# Mutating a nanobody against a group II intron maturase domain

The target was a bacterial group II intron maturase-specific domain-containing protein.

Target sequence: MGGRWEARPHNDSVRSFQRKLKQLTKRSWSMSFRERIKRLNWVIRGWINYFRIGKMKGHMQRIDGRLRTRLRIIAWKQWKTSRKRFQALVMLGIPEWMARQSTGFGNHYQAVAKTAGLRKISKEIFSRMGLVSCLDYYLR

Starting nanobody, numbered sequentially: EVQLVESGGGLVQTGDSLRLSCAASGSISSYSFAAWFRQAPGKQRELVARVGDDNRITYADFAKVRFTISRDTAKQTVYLQMSSLRPEDTAVYYCAVVAMYDFYWGQGTQVTVSS

Predicted structure:
Amino acid sequence: MGGRWEARPHNDSVRSFQRKLKQLTKRSWSMSFRERIKRLNWVIRGWINYFRIGKMKGHMQRIDGRLRTRLRIIAWKQWKTSRKRFQALVMLGIPEWMARQSTGFGNHYQAVAKTAGLRKISKEIFSRMGLVSCLDYYLR
Amino acid sequence: EVQLVESGGGLVQTGDSLRLSCAASGSISSYSFAAWFRQAPGKQRELVARVGDDNRITYADFAKVRFTISRDTAKQTVYLQMSSLRPEDTAVYYCAVVAMYDFYWGQGTQVTVSS
């Protein structure tokens, strides 16, 4: 297989793709957001170009959702303090009351990722920052 | 390393105008959000205005009428035009830029408005 995947994707290939995206979103990487997006896009385009078939829409949607959640949590950790988290959210255009609600969760990462404030870090914002949507790329 | 440098502050009279500038030294993502904050003596730092890469702008209520934020992406510079200045606008004004978790502050520039 030296750098080529099978021509038809199946559950094992999708799981391998997901593991690679998870590796690229590990919180311990001292990597700029721009560099992380660049690496993620390379893997996303490469995998979808190789495995493009008509039955992957649901998988692409779920992978996109998990990826965005992981990126929000990385940002939350990088901001570190309640003050910086609030300031970053309002700079991103999130209303102050939503930002305050999110900062109240502190380091409860999975819970804070579900708050309205963090969910306002939307697919559109990630797209403007250069992240390729798995679903959008797949449907093209 | 990216540094933000504010300029344009100073001592002015009530009713005057000032234009603050914030220039980046180093490469910042073109898909970043920029803002001005201010901190008066004894108060917490507060948002004045923010602008996104899509040119959507949000102003704090006190800034809505009298202040204008703008951005020149070619020069990597953010501006705050302040008009009809009042003594209560006296504060250190800080520029900030965020590109998700890349988050930068300037050193601040003092604005003092006398009667």
């Amino acid at each position: 297989m030296g750098g080529r995947w099978e021509a038809r994707p199946h559950n094992d290939s999708v799981r391998s793709f997901q593991r690679k995206l998870k590796q690229l979103t590990k919180r311990s990487w001292s990597m700029s957001f721009r560099e992380r997006i660049k690496r993620l896009n390379w893997v996303i385009r490469g995998w979808i170009n190789y495995f493009r078939i008509g039955k992957m829409k649901g998988h692409m949607q779920r992978i996109d959702g998990r990826l965005r959640t992981r990126l929000r949590i990385i940002a939350w950790k990088q901001w570190k303090t309640s003050r910086k988290r609030f300031q970053a959210l309002v700079m991103l255009g999130i209303p102050e009351w939503m930002a305050r609600q999110s900062t109240g969760f502190g380091n409860h990462y999975q819970a804070v990722a579900k708050t309205a404030g963090l969910r306002k870090i939307s697919k559109e914002i990630f797209s403007r920052m250069g992240l390729v949507s798995c679903l959008d790329y797949y449907l093209r | 390393e990216v540094q933000l440098v504010e300029s344009g502050g100073g001592l002015v009279q009530t009713g005057d105008s000032l234009r603050l500038s914030c220039a980046a030294s180093g490469s910042i993502s073109s898909y970043s959000f920029a803002a001005w904050f201010r901190q008066a003596p004894g108060k917490q730092r507060e948002l004045v205005a923010r602008v996104g890469d899509d040119n959507r702008i949000t102003y704090a209520d006190f800034a809505k009428v009298r202040f204008t934020i703008s951005r020149d992406t070619a020069k990597q510079t953010v501006y705050l035009q302040m008009s009809s200045l009042r003594p209560e606008d006296t504060a250190v004004y800080y520029c900030a830029v965020v590109a998700m978790y890349d988050f930068y502050w300037g050193q601040g520039t003092q604005v003092t408005v006398s009667s």

Nothing was tested at the bench; all structures and effects on binding are computed predictions.

## D53S/Y101R

In the binder's CDR2, D53 lay against target R128. In CDR3, Y101 touched target S32, F33, I74, A75 and Q78, and hydrogen-bonded to R36 and the backbone of M31 and F33. Replacing both brought a large predicted loss, with no reliable docking. Arginine may have suited those partly nonpolar surroundings poorly, but the effects could not be separated.

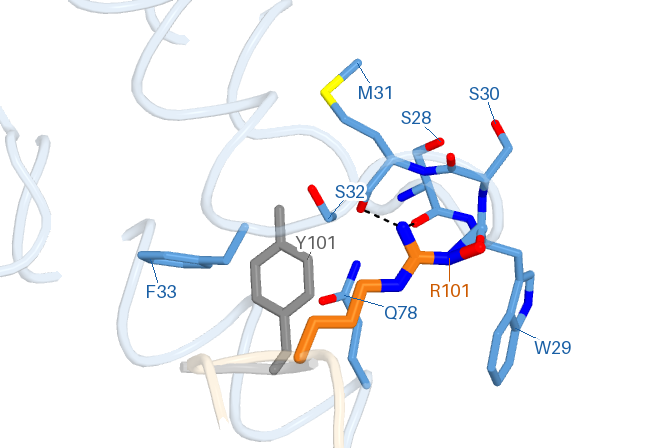
Y101R near target M31, S32, F33 and Q78, with the old side chain gray, the new orange and target residues blue. Throughout, dashed lines are the polar contacts of just the one model drawn; the description keeps to bonds found in a majority of the models.

## D54Y/D102T

Binder D54, in CDR2, formed a salt bridge with target R128, while CDR3's D102 grazed target S32 and F33. The predicted loss was large, and the candidate found no convincing position. Removing two acids beside an arginine-rich target could have been costly.

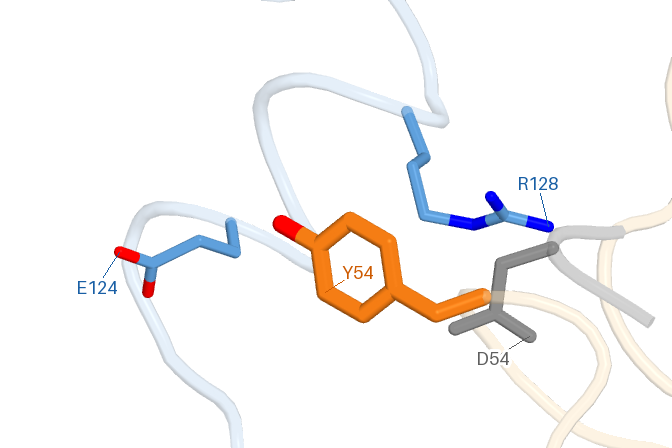
D54Y beside target E124 and R128.

## Y101K

This mutation alone exchanged the tyrosine beside target F33 and A75 for lysine. It gave a large predicted loss and no trustworthy complex. Like arginine, lysine probably brought unwelcome positive charge to a hydrophobic patch near target R36.

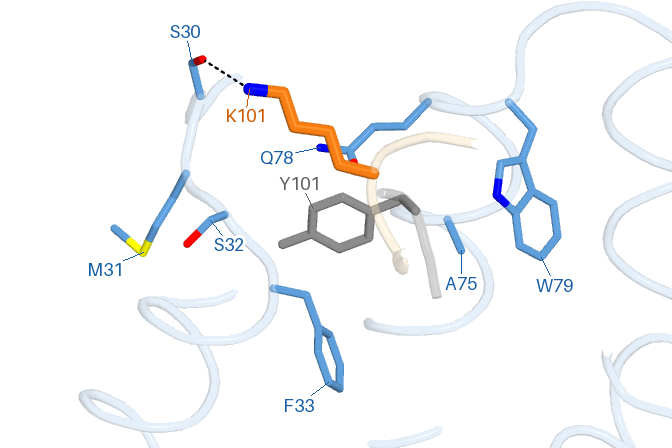
Y101K with target F33, A75, Q78 and W79.

## D54Q

Neutral glutamine replaced the binder aspartate paired with target R128. A large predicted loss followed, leaving the placement uncertain. Since nothing else changed, aspartate's charge or shorter reach seemed to matter here.

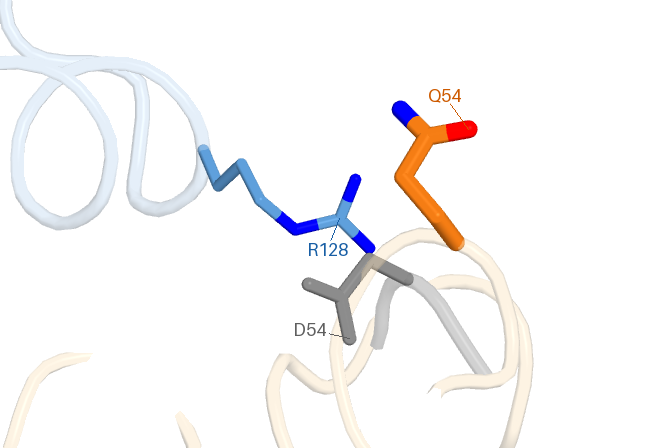
D54Q next to target R128.

## F33Y

The binder's own F33, in CDR1, rested on target M91, L92 and M129. Adding a hydroxyl to it caused a large predicted loss in this parent. No dependable structure emerged to explain why.

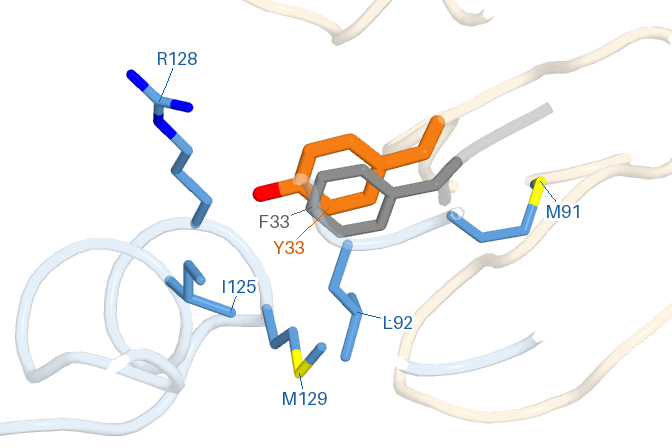
Binder F33Y among target M91, L92, R128 and M129.

## S29D/Y31V

In CDR1, S29 brushed target R34, and Y31 leaned on target R128 and M129. The pair came out as a large predicted loss, without a credible binding mode. Valine may have been too short to reach R128, though neither mutation was tried alone.

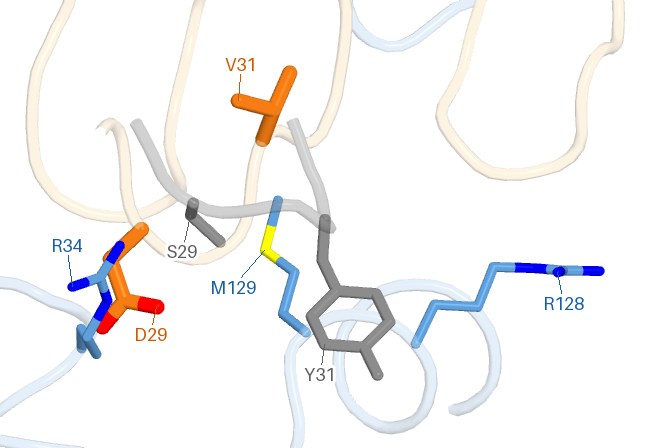
Y31V and S29D, laid onto the parent's pose, near target R34, R128 and M129.

## Y101L

Leucine removed the ring and hydroxyl that binder Y101 had presented to the region around target F33 and R36. This was a predicted gain, and the candidate became the parent.

CDR3 now sat differently. L101 contacted target F33, A75, L92, I121, F126 and M129, and its backbone hydrogen-bonded to W79. Binder M100 had occupied much of this pocket and now reached target R34. Anchoring a branched hydrophobic side chain there probably outweighed the lost tyrosine hydrogen bonds and some CDR1 and CDR2 packing.

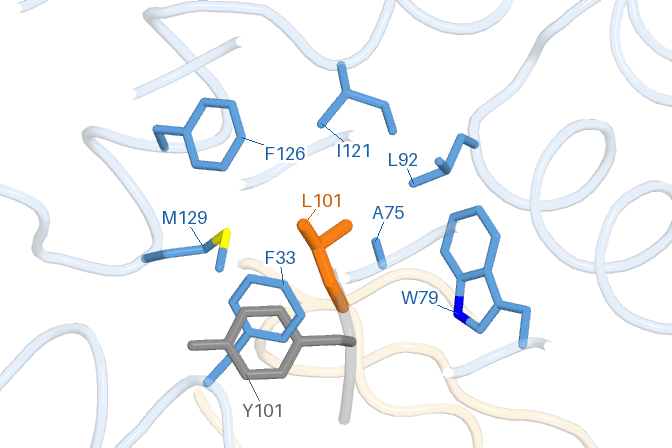
Y101L, with the old binder laid onto the new pose, among target F33, A75, W79, L92, I121, F126 and M129.

## F33Y/D102N

In the new parent, binder F33 touched target M91, L92 and I125, and binder D102 hydrogen-bonded to target Q78. Together the mutations yielded a predicted gain and were carried forward.

Y33 kept M91 and L92 and added a hydrogen bond to target R128, while N102 only skimmed target F33 and Q78. F33Y had fared badly alone, so either the rearranged CDR3 made room for it or D102N supplied the benefit.

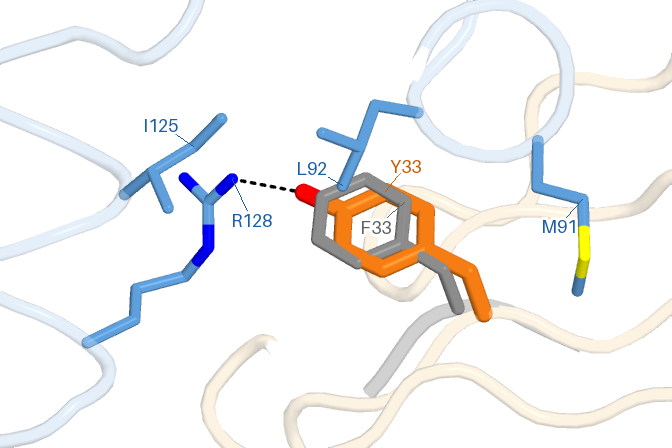
Binder F33Y with target M91, L92, I125 and R128.

## L101F

Binder L101 filled the pocket between target F33, W79, L92 and M129. With phenylalanine, predicted binding was essentially unchanged, so leucine stayed. The ring contacted target F126, and the backbone added a hydrogen bond to Q78. The pocket apparently accepted an aromatic without rewarding this one.

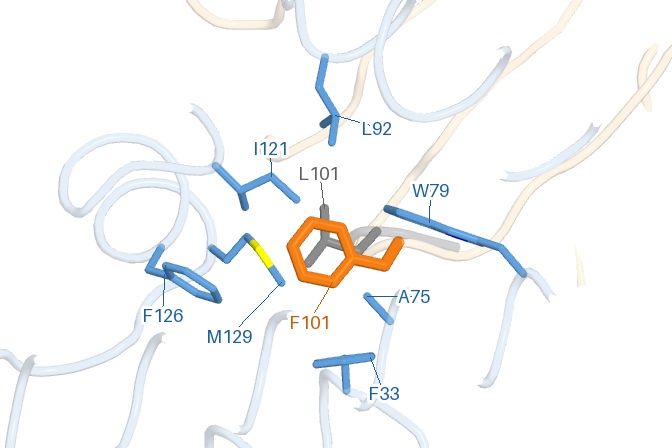
L101F surrounded by target F33, W79, L92, F126 and M129.

## D53N/A96I

Binder D53 now made a salt bridge with target R128, and A96, at the base of CDR3, touched target M91. The result was a large predicted loss. N53 retained just a hydrogen bond to R128, I96 hardly met M91, and binder L101 lost packing against target A75 and W79. The bulky isoleucine may have displaced the loop, compounding the missing charge.

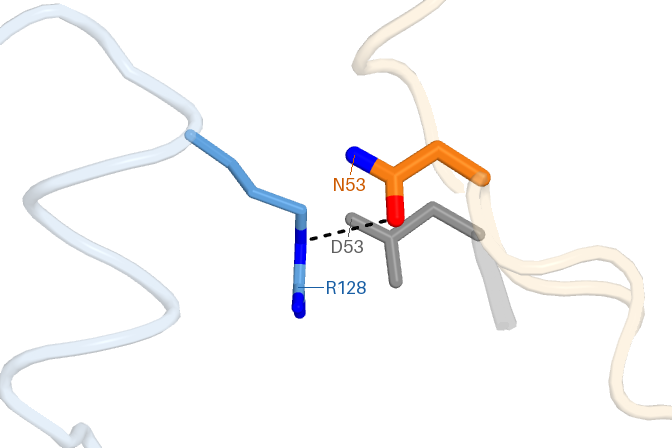
D53N beside target R128.

## A35S/F103Y

A35, in CDR1, contacted target M91; F103, in CDR3, covered target K84, Q87, A88 and M91. Giving each a hydroxyl produced a large predicted loss. S35 scarcely reached M91, Y103 traded Q87 for W79, and binder L101 lost its packing on W79. Polar groups probably fitted poorly around the methionine.

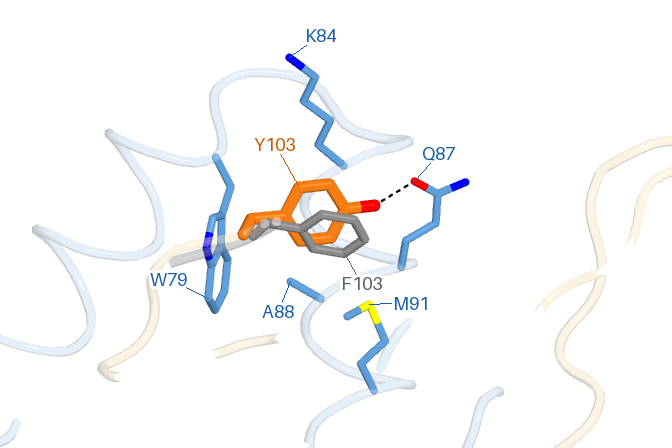
F103Y with target W79, K84, Q87, A88 and M91.

## R50T/M100F

CDR2's R50 lay on target M91 and G93 and hydrogen-bonded to the M91 backbone. Binder M100 touched target F33, R34 and M129. This candidate suffered a large predicted loss. Although F100 added target I37, T50 kept only packing on M91. Threonine was presumably too short for the backbone bond, but phenylalanine could have shared the blame.

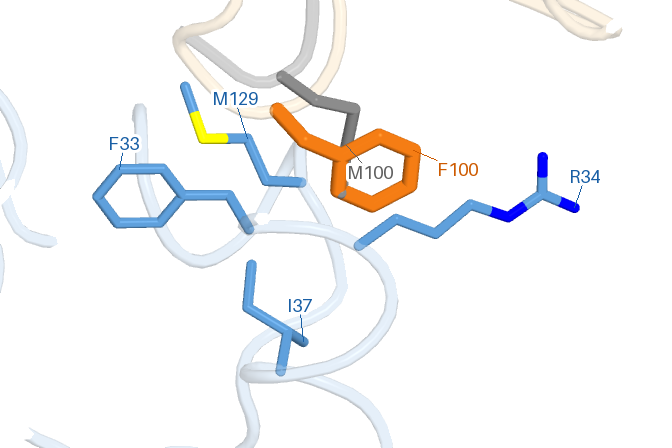
M100F against target F33, R34, I37 and M129.

## D53T/F103W

These mutations replaced binder D53, salt-bridged to target R128, and F103, which spanned target K84 to M91. Together they amounted to a large predicted loss. T53 still hydrogen-bonded to R128 but offered no charge, and W103 lost K84. The larger ring may have been awkward on this helix surface.

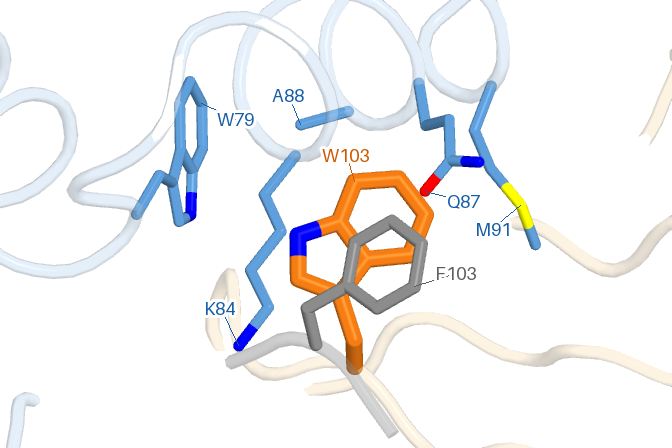
F103W near target K84, Q87, A88 and M91.

## L101W/F103L

Binder L101 occupied the pocket by target F33 and W79, with F103 nearby on target K84, Q87, A88 and M91. Enlarging the first and shrinking the second delivered a predicted gain, making this the parent.

W101 reached target F126, with backbone hydrogen bonds to Q78 and W79, while L103 touched only K84 and M91. Binder Y31 regained target M129, though D53 lost its salt bridge and D54 approached the like-charged target E124. Tryptophan may have filled the pocket better as leucine made room. However, phenylalanine at 101 had contacted the same residues without a gain, so contacts alone did not explain it.

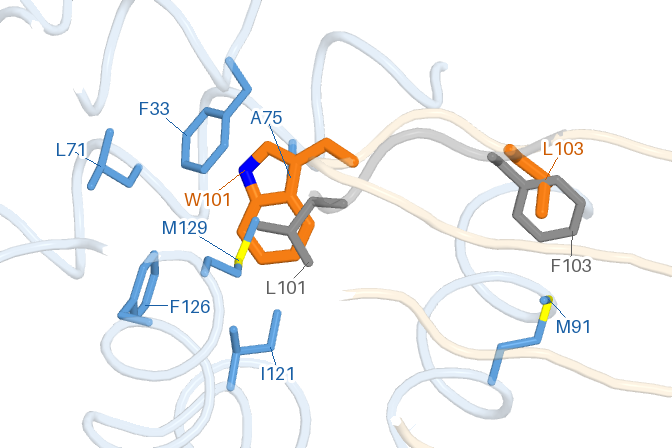
L101W and F103L with target F33, L71, A75, M91, I121, F126 and M129.

## S29D/Y31K

Binder S29 was barely in reach of target R34, and Y31 rested on target R128 and M129. The prediction was about level, and the parent was kept. D29 formed a salt bridge with R34, and binder D53 recovered its own with R128, but K31 gave up M129. The new charge pairs may have offset lost packing and a lysine placed beside an arginine.

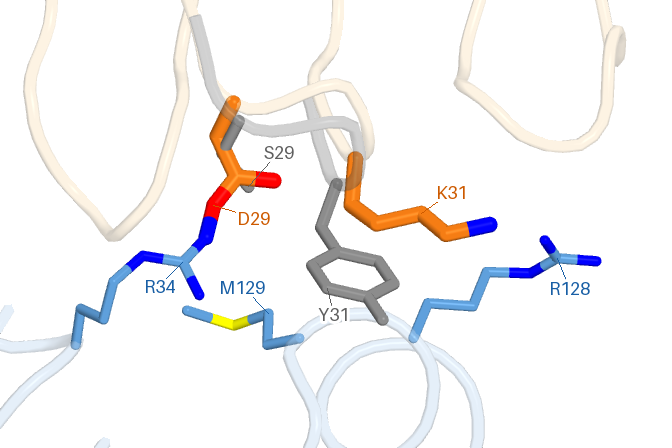
Y31K and S29D near target R34, R128 and M129.

## D54H/V98A

Binder D54 touched target R128 while sitting close to acidic E124; V98, in CDR3, contacted target M91. A large predicted loss resulted. H54 replaced the apparent repulsion with a hydrogen bond to E124, but A98 nearly lost M91, and binder Y31 came off R128 and M129. Weaker packing was a plausible cause, though every candidate replacing D54 had fared poorly.

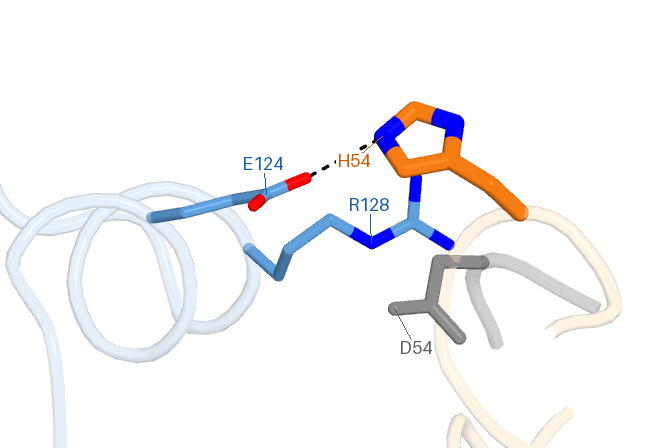
D54H with target E124 and R128.

## R50D/V97T

Binder R50 still held the target's M91 backbone and touched G93, whereas CDR3's V97 only grazed M91. The mutations led to a large predicted loss and no reliable complex. Aspartate cannot donate arginine's hydrogen bond, a likely cause, although V97T was not examined separately.

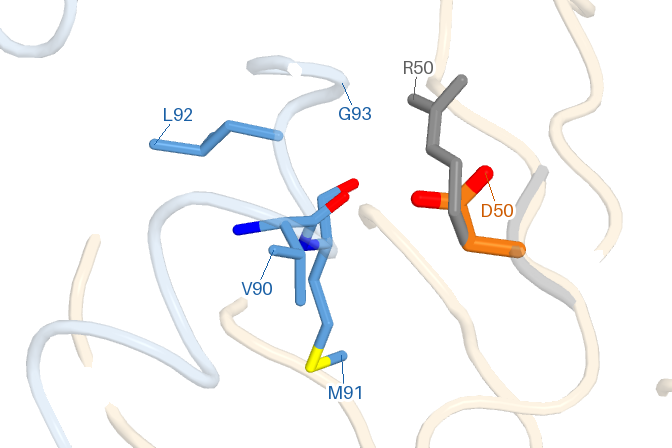
R50D, laid onto the parent's pose, beside target V90, M91, L92 and G93.

## The final design

The best design was the L101W/F103L candidate, carrying F33Y/Y101W/D102N/F103L relative to the start. It showed a large predicted gain overall and a confidently modelled interface. There N102 hydrogen-bonded to target Q78, while Y33 no longer bonded to R128.

Final sequence: EVQLVESGGGLVQTGDSLRLSCAASGSISSYSYAAWFRQAPGKQRELVARVGDDNRITYADFAKVRFTISRDTAKQTVYLQMSSLRPEDTAVYYCAVVAMWNLYWGQGTQVTVSS

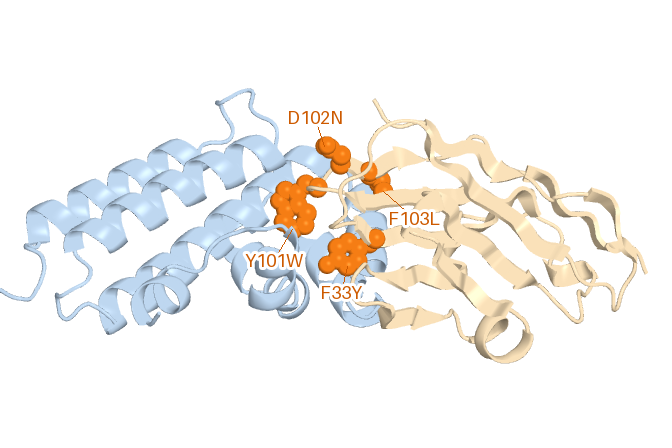
The final complex, with the target pale blue, the binder pale orange and side chains that differ from the start as orange spheres.

## What this target wants

The predictions favored two hydrophobic anchors. One was binder position 101, in the pocket lined by target F33, A75, W79, L92, I121, F126 and M129. Leucine and phenylalanine served about equally, and tryptophan did best when paired with L103. Positive charge at 101 was disfavored in the starting design.

The other was target M91, enclosed by binder Y33, A35, F37, R50, A96, V98 and L103. Here the predictions favored a snug, largely nonpolar surround, with R50 reaching the target backbone. Candidates that shortened 50 or 98, enlarged 96 or 103, or made 35 polar all lost ground, though each carried a second mutation.

At the rim, the predictions favored keeping D53 and D54 near target R128, even though their salt bridges came and went, and a long side chain at 31. Extra contacts alone were a poor guide, and a mutation disfavored in one background could appear in an improved design in another.